Student: The target is an ArsR/SmtB family metalloregulator from Clostridium, and the binder is a nanobody, numbered sequentially along its chain.

Target: MKALSDETRVRILNLLMQSELCVGEMEYLLNINQSNASRHLSTLKNASLITYEKNAQWIFYSINKDILEKHPFIRILIDSELTKLDLYIKDREMLQEYKSSGKSCSDLKECN

Starting binder: EVQLVESGGGLVQAGGSLRLSCVASGITISNSILAWYRQPPGNERDWVATISGSTILYADSVKGRFTVSRDNAKNTLYLQMNSLEPEDTATYYCWDLWENIWGQGTLVTVSS

Predicted starting complex, target first:
């Protein structure tokens, strides 16, 4: 089976539909390095799919809610169809476990 | 320089059929999430259908009548429209999620 070539970007969107995250959290949750994460985040930002906010030394990313209104299929695709796939189910489970841990960006050593 | 060019629109009688094409350049459609939209005269753009990998989603208003397909060798997305009704009259657009770009549209007019 041919995997989606932009699978990482879909995984990032899947997580950001659930929670605002910094780059270190995405590296941790998706097991990807900083350069990989930053490249995909830049692409998503340039496409206006995500927004970000700087808070002290941390950058937090979130889904652009305006894009969800303009493209109603995105929520359907991510929440209803892609969550049937084991990969995206696992990603959401890892996110819930992480949020339950009480950890934050400062607890992860990947601050840049 | 990513471009999407729609074609195949025209005048058709109610009950008829048309096939729209969206030719892409600068992207590979098999790696993209692509959507069809339509804008009825004097109204906003409405989502029609989306293709992502092997997943295809349709708006309720077109289910059973419209079919999305693609030809990867021609880098072309298709919308087969059957059992057309006057309410289907609109300019039809294709849209690419990752680049957040639109084609210029192709007009479909369904006469009663």
């Amino acid at each position: 089976m041919k995997a989606l070539s932009d699978e990482t970007r879909v995984r990032i969107l899947n997580l950001l539909m659930q929670s605002e995250l910094c780059v270190g959290e995405m590296e941790y949750l998706l097991n990807i390095n900083q350069s990989n994460a930053s490249r995909h985040l830049s692409t998503l930002k340039n496409a206006s799919l995500i927004t970000y906010e700087k808070n002290a030394q941390w950058i937090f990313y979130s889904i652009n809610k305006d894009i969800l209104e303009k493209h109603p299929f995105i929520r359907i695709l991510i929440d209803s169809e892609l969550t049937k796939l084991d990969l995206y189910i696992k990603d959401r489970e890892m996110l819930q476990e992480y949020k339950s841990s009480g950890k934050s960006c400062s607890d992860l050593k990947e601050c840049n | 320089e990513v471009q999407l060019v729609e074609s195949g629109g025209g005048l058709v009688q109610a009950g008829g059929s048309l096939r729209l094409s969206c030719v892409a350049s600068g992207i590979t459609i098999s790696n993209s999430i692509l959507a069809w939209y339509r804008q009825p005269p004097g109204n906003e753009r409405d989502w029609v259908a989306t293709i992502s990998g092997s997943t295809i989603l349709y708006a309720d208003s077109v289910k059973g009548r419209f079919t999305v397909s693609r030809d990867n060798a021609k880098n072309t997305l298709y919308l087969q429209m059957n059992s057309l009704e006057p309410e289907d009259t609109a300019t039809y657009y294709c849209w690419d999620l990752w680049e957040n770009i639109w084609g210029q549209g192709t007009l479909v007019t369904v006469s009663s």

Where do they meet?

Tutor: At a largely helical site, including target residues D6, R9, L49, H71, F73, L77 and E81. All structures and binding effects here are predictions and may be mistaken.

Student: What does W to F at position 98, in CDR3, do?

Tutor: The modelled interface improves, making this the baseline. Phenylalanine keeps tryptophan's packing against target D6, R9, V10, L13, L44 and L49. Hydrogen bonds to D6 and from binder N100 to target A47 disappear, so fit may matter more here.

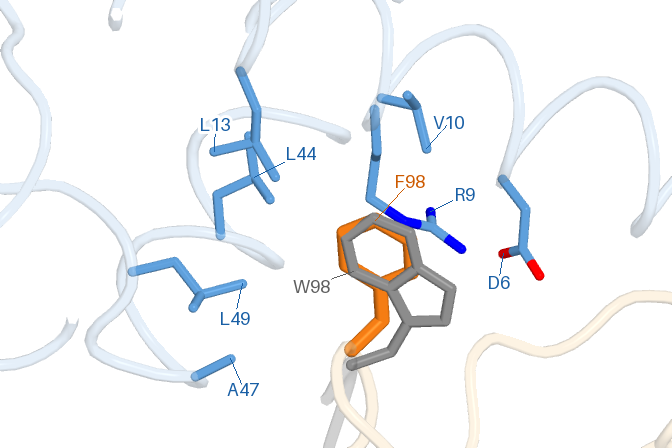
W to F at 98 near target D6, R9, L44 and L49, with the old side chain gray, the new orange and the target blue. Throughout, dashed lines are the polar contacts of just the one model drawn; the text goes by what most predictions agree on, which may be fewer bonds.

Student: And T to V at position 50 with L to Q at position 57, in CDR2?

Tutor: The modelled interface deteriorates sharply. Valine still meets target F73, but glutamine retains only I76 of leucine's partners, losing L77 and E81. Polarity may suit that patch poorly, though neither mutation is isolated.

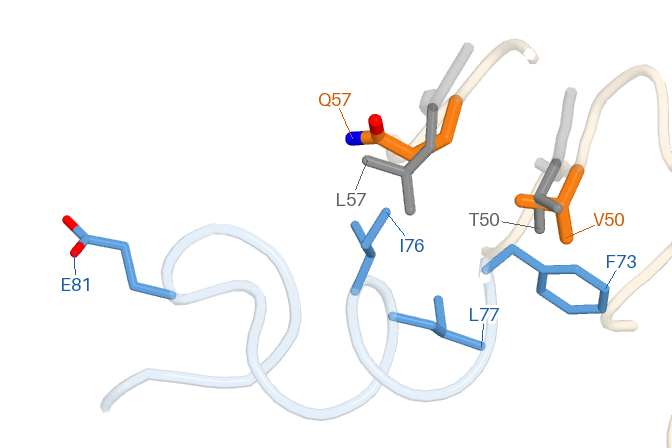
T to V at 50 and L to Q at 57 near target F73, I76, L77 and E81.

Student: What about W to Y at position 95, in CDR3?

Tutor: It makes the modelled interface deteriorate greatly. Tyrosine adds a hydrogen bond to target H71 but loses tryptophan's contact with F73. Neighbouring packing also thins, perhaps outweighing binder T55's new hydrogen bonds to target E81 and K84.

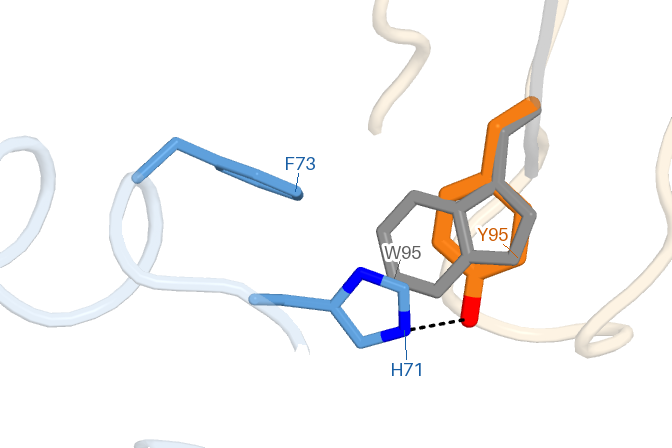
W to Y at 95 near target H71 and F73, with the old binder overlaid on the new pose.

Student: Suppose W to Y at position 95 comes with F to L at position 98?

Tutor: The modelled interface deteriorates. Tyrosine again bonds to target H71, but the binder shifts and leucine leaves phenylalanine's partners, merely grazing A47. The contacts don't explain why this costs less than tyrosine alone.

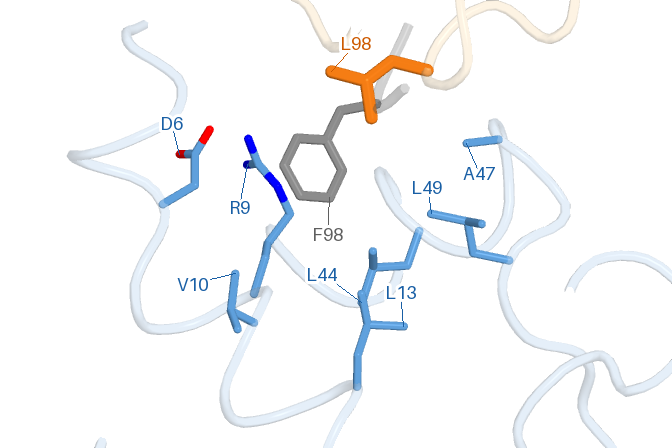
F to L at 98 near target D6, R9, A47 and L49.

Student: What happens with L to D at position 57?

Tutor: The modelled interface deteriorates severely, with no reliable placement of the binder. Leucine lies against target I76, L77 and E81, where a negative charge is probably unwelcome.

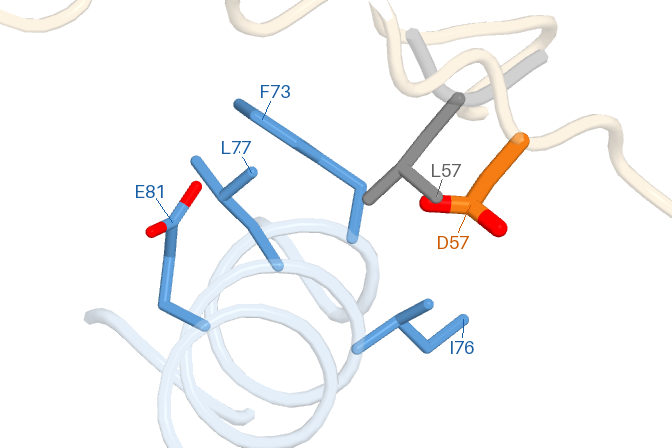
L to D at 57 near target I76, L77 and E81.

Student: How about G to S at position 53, in CDR2, with W to Y at position 95?

Tutor: Together they improve the modelled interface and become the baseline. Glycine has no steady partner, whereas serine hydrogen-bonds to target D6 through backbone and side chain. Tyrosine bonds to H71, binder L97 reaches target F73, and binder N31's backbone bonds to target R9. Since tyrosine alone fares badly, serine appears to make the difference here.

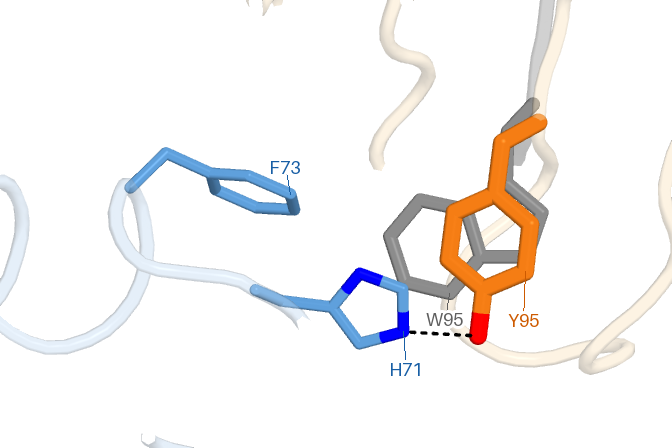
W to Y at 95 near target H71 and F73.

Student: And Y to S at position 95 with N to K at position 100, in CDR3?

Tutor: The modelled interface deteriorates drastically, leaving the pose uncertain. Serine removes the ring against target H71, while lysine replaces the asparagine touching A47 with a long, charged chain. Either could be responsible.

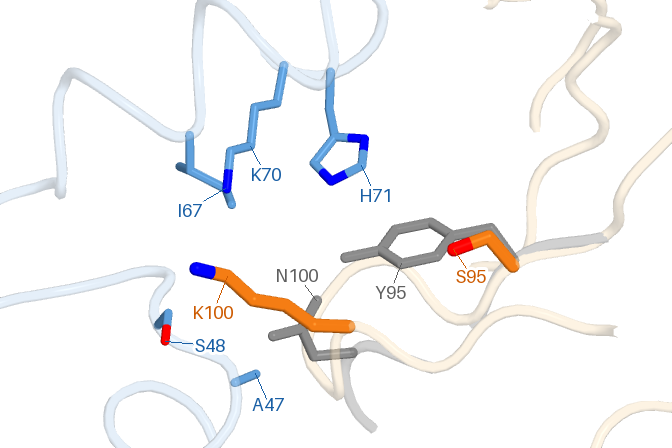
Y to S at 95 and N to K at 100, overlaid on the earlier pose near target A47 and H71.

Student: What does S to N at position 32, in CDR1, do?

Tutor: The modelled interface deteriorates. Serine grazes target D6, and asparagine only brushes D6 and R9. Binder N31 loses its backbone bond to R9, suggesting the larger neighbour disturbs the loop.

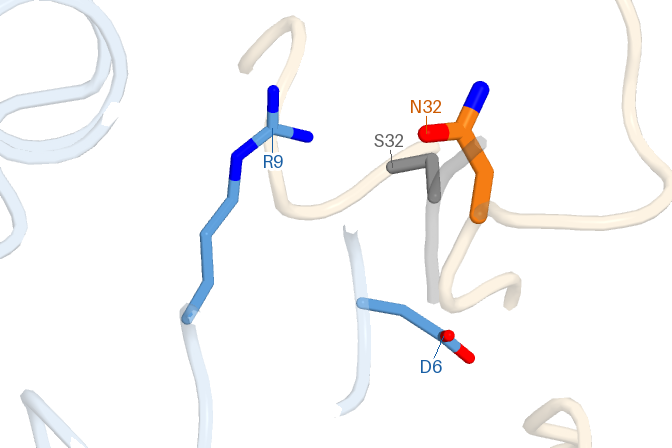
S to N at 32 near target D6 and R9.

Student: What about N to Y at position 31 with N to L at position 100?

Tutor: This variant's modelled interface deteriorates greatly, and no dependable pose emerges. The asparagines meet target R9, through the backbone, and A47. Bulkier, less polar replacements may not fit, but their effects cannot be separated.

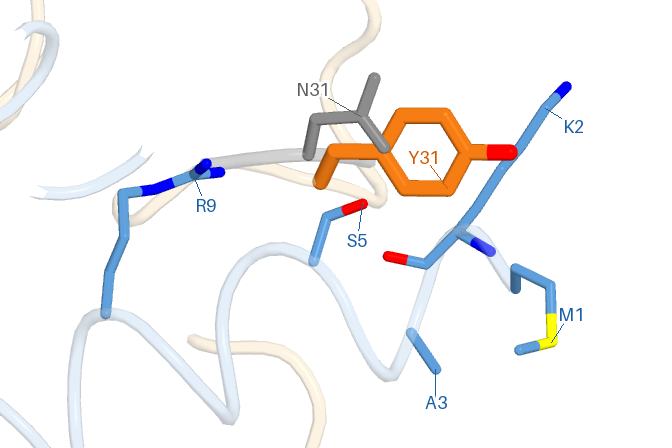
N to Y at 31, overlaid on the earlier pose near target S5 and R9.

Student: And T to D at position 50 with T to K at position 55, in CDR2?

Tutor: The modelled interface deteriorates severely, without a convincing docking position. The threonines touch target F73 and L77, so both mutations plausibly put charge against greasy surface.

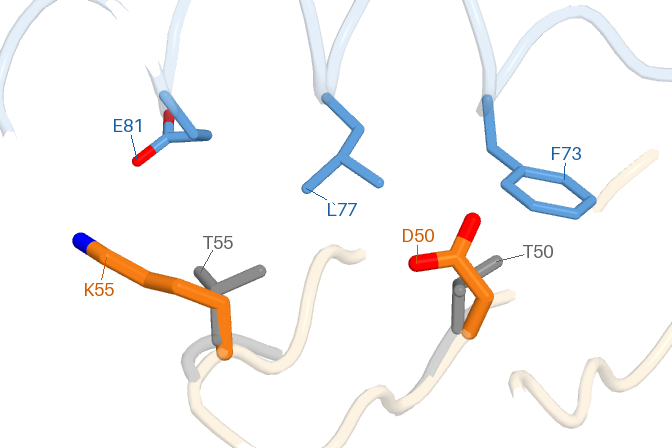
T to D at 50 and T to K at 55, overlaid on the earlier pose near target F73, L77 and E81.

Student: How does S to D at position 54, in CDR2, fare?

Tutor: The modelled interface deteriorates sharply. Serine skims target L85; aspartate forms a salt bridge with K84 but approaches negatively charged E81. The binder shifts, losing backbone bonds to target D6 and R9, which probably outweighs the bridge.

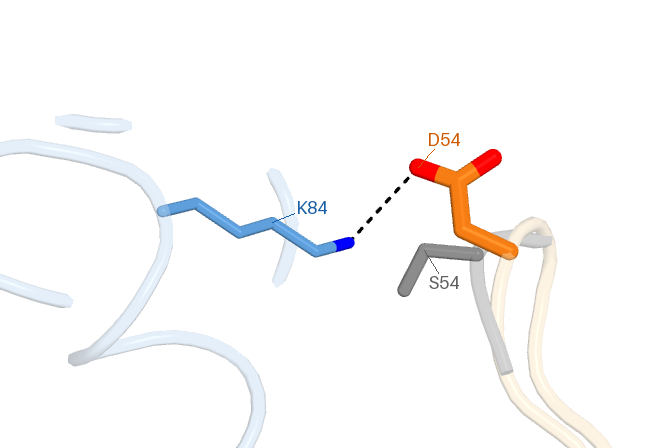
S to D at 54 near target K84, with the old binder overlaid on the new pose.

Student: What about L to F at position 57 with N to G at position 100?

Tutor: A large deterioration of the modelled interface follows, with the pose unresolved. Phenylalanine may crowd leucine's place against target I76, L77 and E81, or glycine may loosen the loop beside A47.

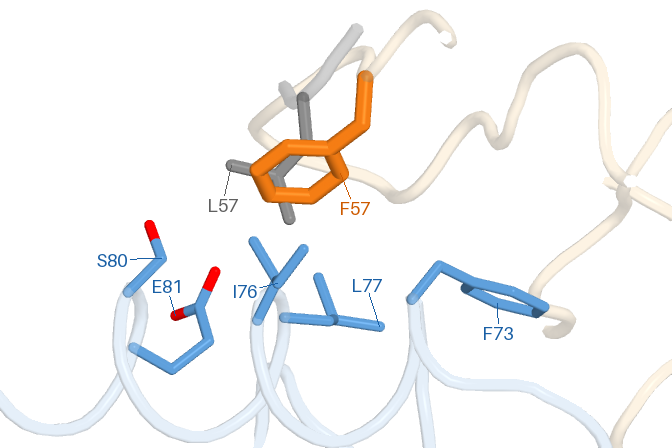
L to F at 57 near target I76, L77 and E81.

Student: And S to G at position 53 with T to S at position 55?

Tutor: The modelled interface is essentially unchanged, so the baseline stays. Glycine loses the bonds to target D6, and position 55 moves from L77 to E81. Binder S52 gains target L77 and binder L97 gains H71, perhaps compensating. Serine at 53 is apparently not always necessary alongside Y95.

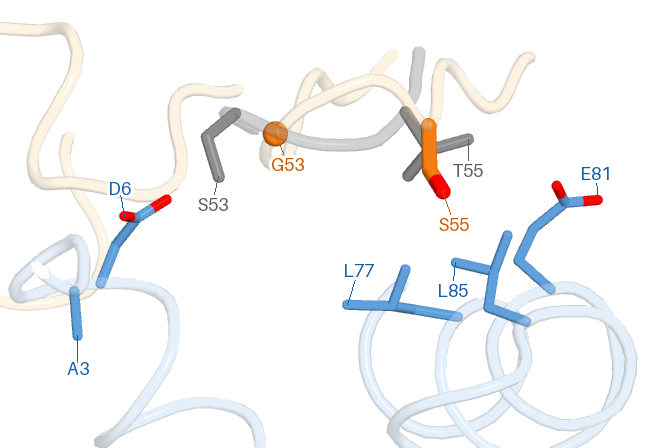
S to G at 53 and T to S at 55 near target D6, L77 and E81.

Student: What do S to T at position 52 and T to I at position 55 do?

Tutor: They improve the modelled interface and form the new baseline. Position 52 goes from grazing target D6 to resting on L77, while isoleucine extends 55's reach from L77 to E81 and L85. Added nonpolar surface plausibly suits these leucines, though the pair shares the credit.

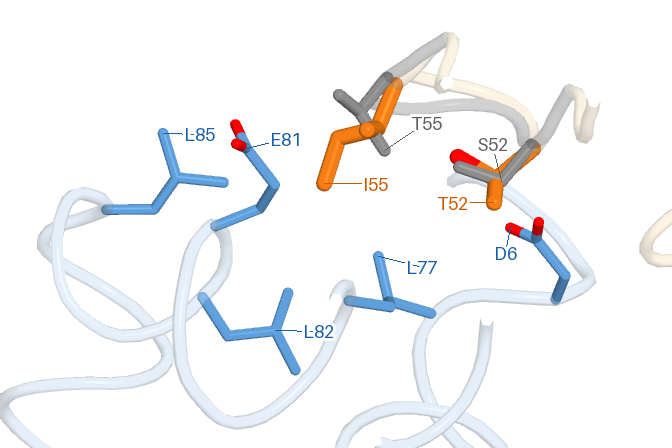
S to T at 52 and T to I at 55 near target L77, E81 and L85.

Student: And L to D at position 57 on this baseline?

Tutor: The modelled interface deteriorates greatly. Aspartate gives up target I76 and L77 and remains against E81, suggesting lost hydrophobic packing compounded by charge repulsion.

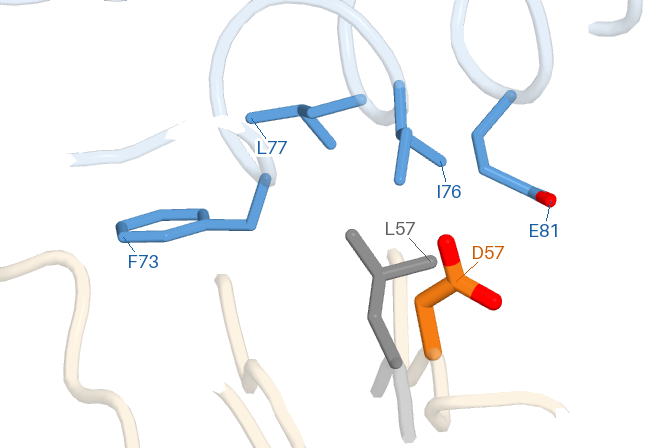
L to D at 57 near target I76, L77 and E81.

Student: What about T to Y at position 52?

Tutor: The modelled interface holds about level, so threonine stays. Tyrosine keeps target L77, adds V10 and hydrogen-bonds to Y88. However, binder N31 and S53 lose their backbone bonds to target R9 and D6, possibly cancelling the gain.

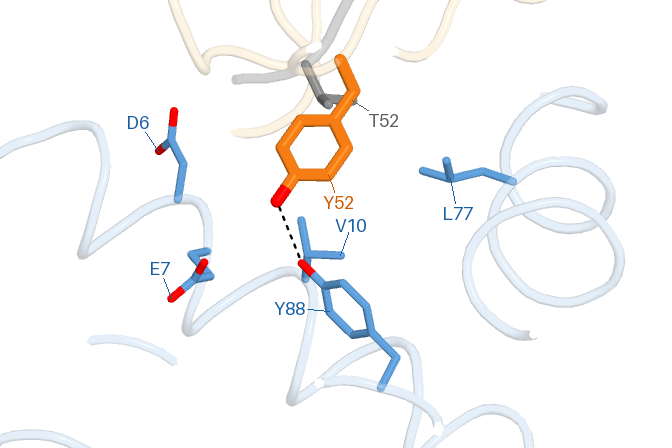
T to Y at 52 near target V10, L77 and Y88.

Student: Which design comes out best?

Tutor: The one carrying T52, S53, I55, Y95 and F98, whose modelled interface is confidently placed and greatly improved over the start.

Final binder: EVQLVESGGGLVQAGGSLRLSCVASGITISNSILAWYRQPPGNERDWVATITSSIILYADSVKGRFTVSRDNAKNTLYLQMNSLEPEDTATYYCYDLFENIWGQGTLVTVSS

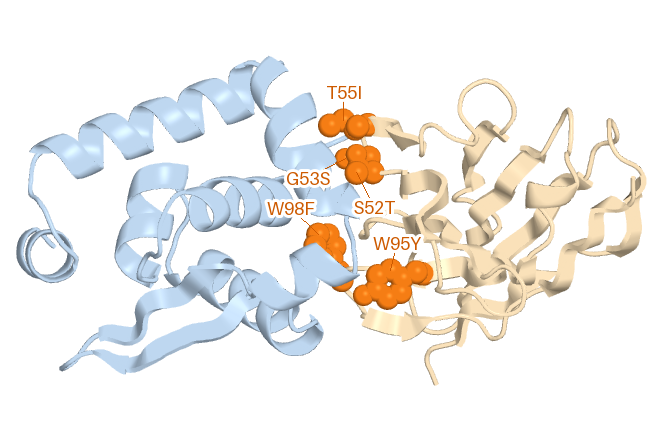
The final complex, with the target pale blue, the binder pale orange and changed side chains as orange spheres.

Student: So what does this target want?

Tutor: The predictions favor aromatic and hydrophobic coverage with polar contacts alongside. Binder F98 supplies a compact ring against target L44 and L49. Binder Y37, W47, T50 and L97 surround target F73, while Y37 and Y95 hydrogen-bond to H71, although Y95's value depends on accompanying mutations. Around target L77, the predictions favor threonine at binder 52, with tyrosine comparable, isoleucine at 55 and leucine at 57. Small serines at 32 and 53 suit the edge by target D6 and R9.

They disfavor aspartate at binder 54 or 57, near target E81, and asparagine at 32. Replacing N100 or putting charges at 50 and 55 also looks risky, though that evidence comes only from paired mutations.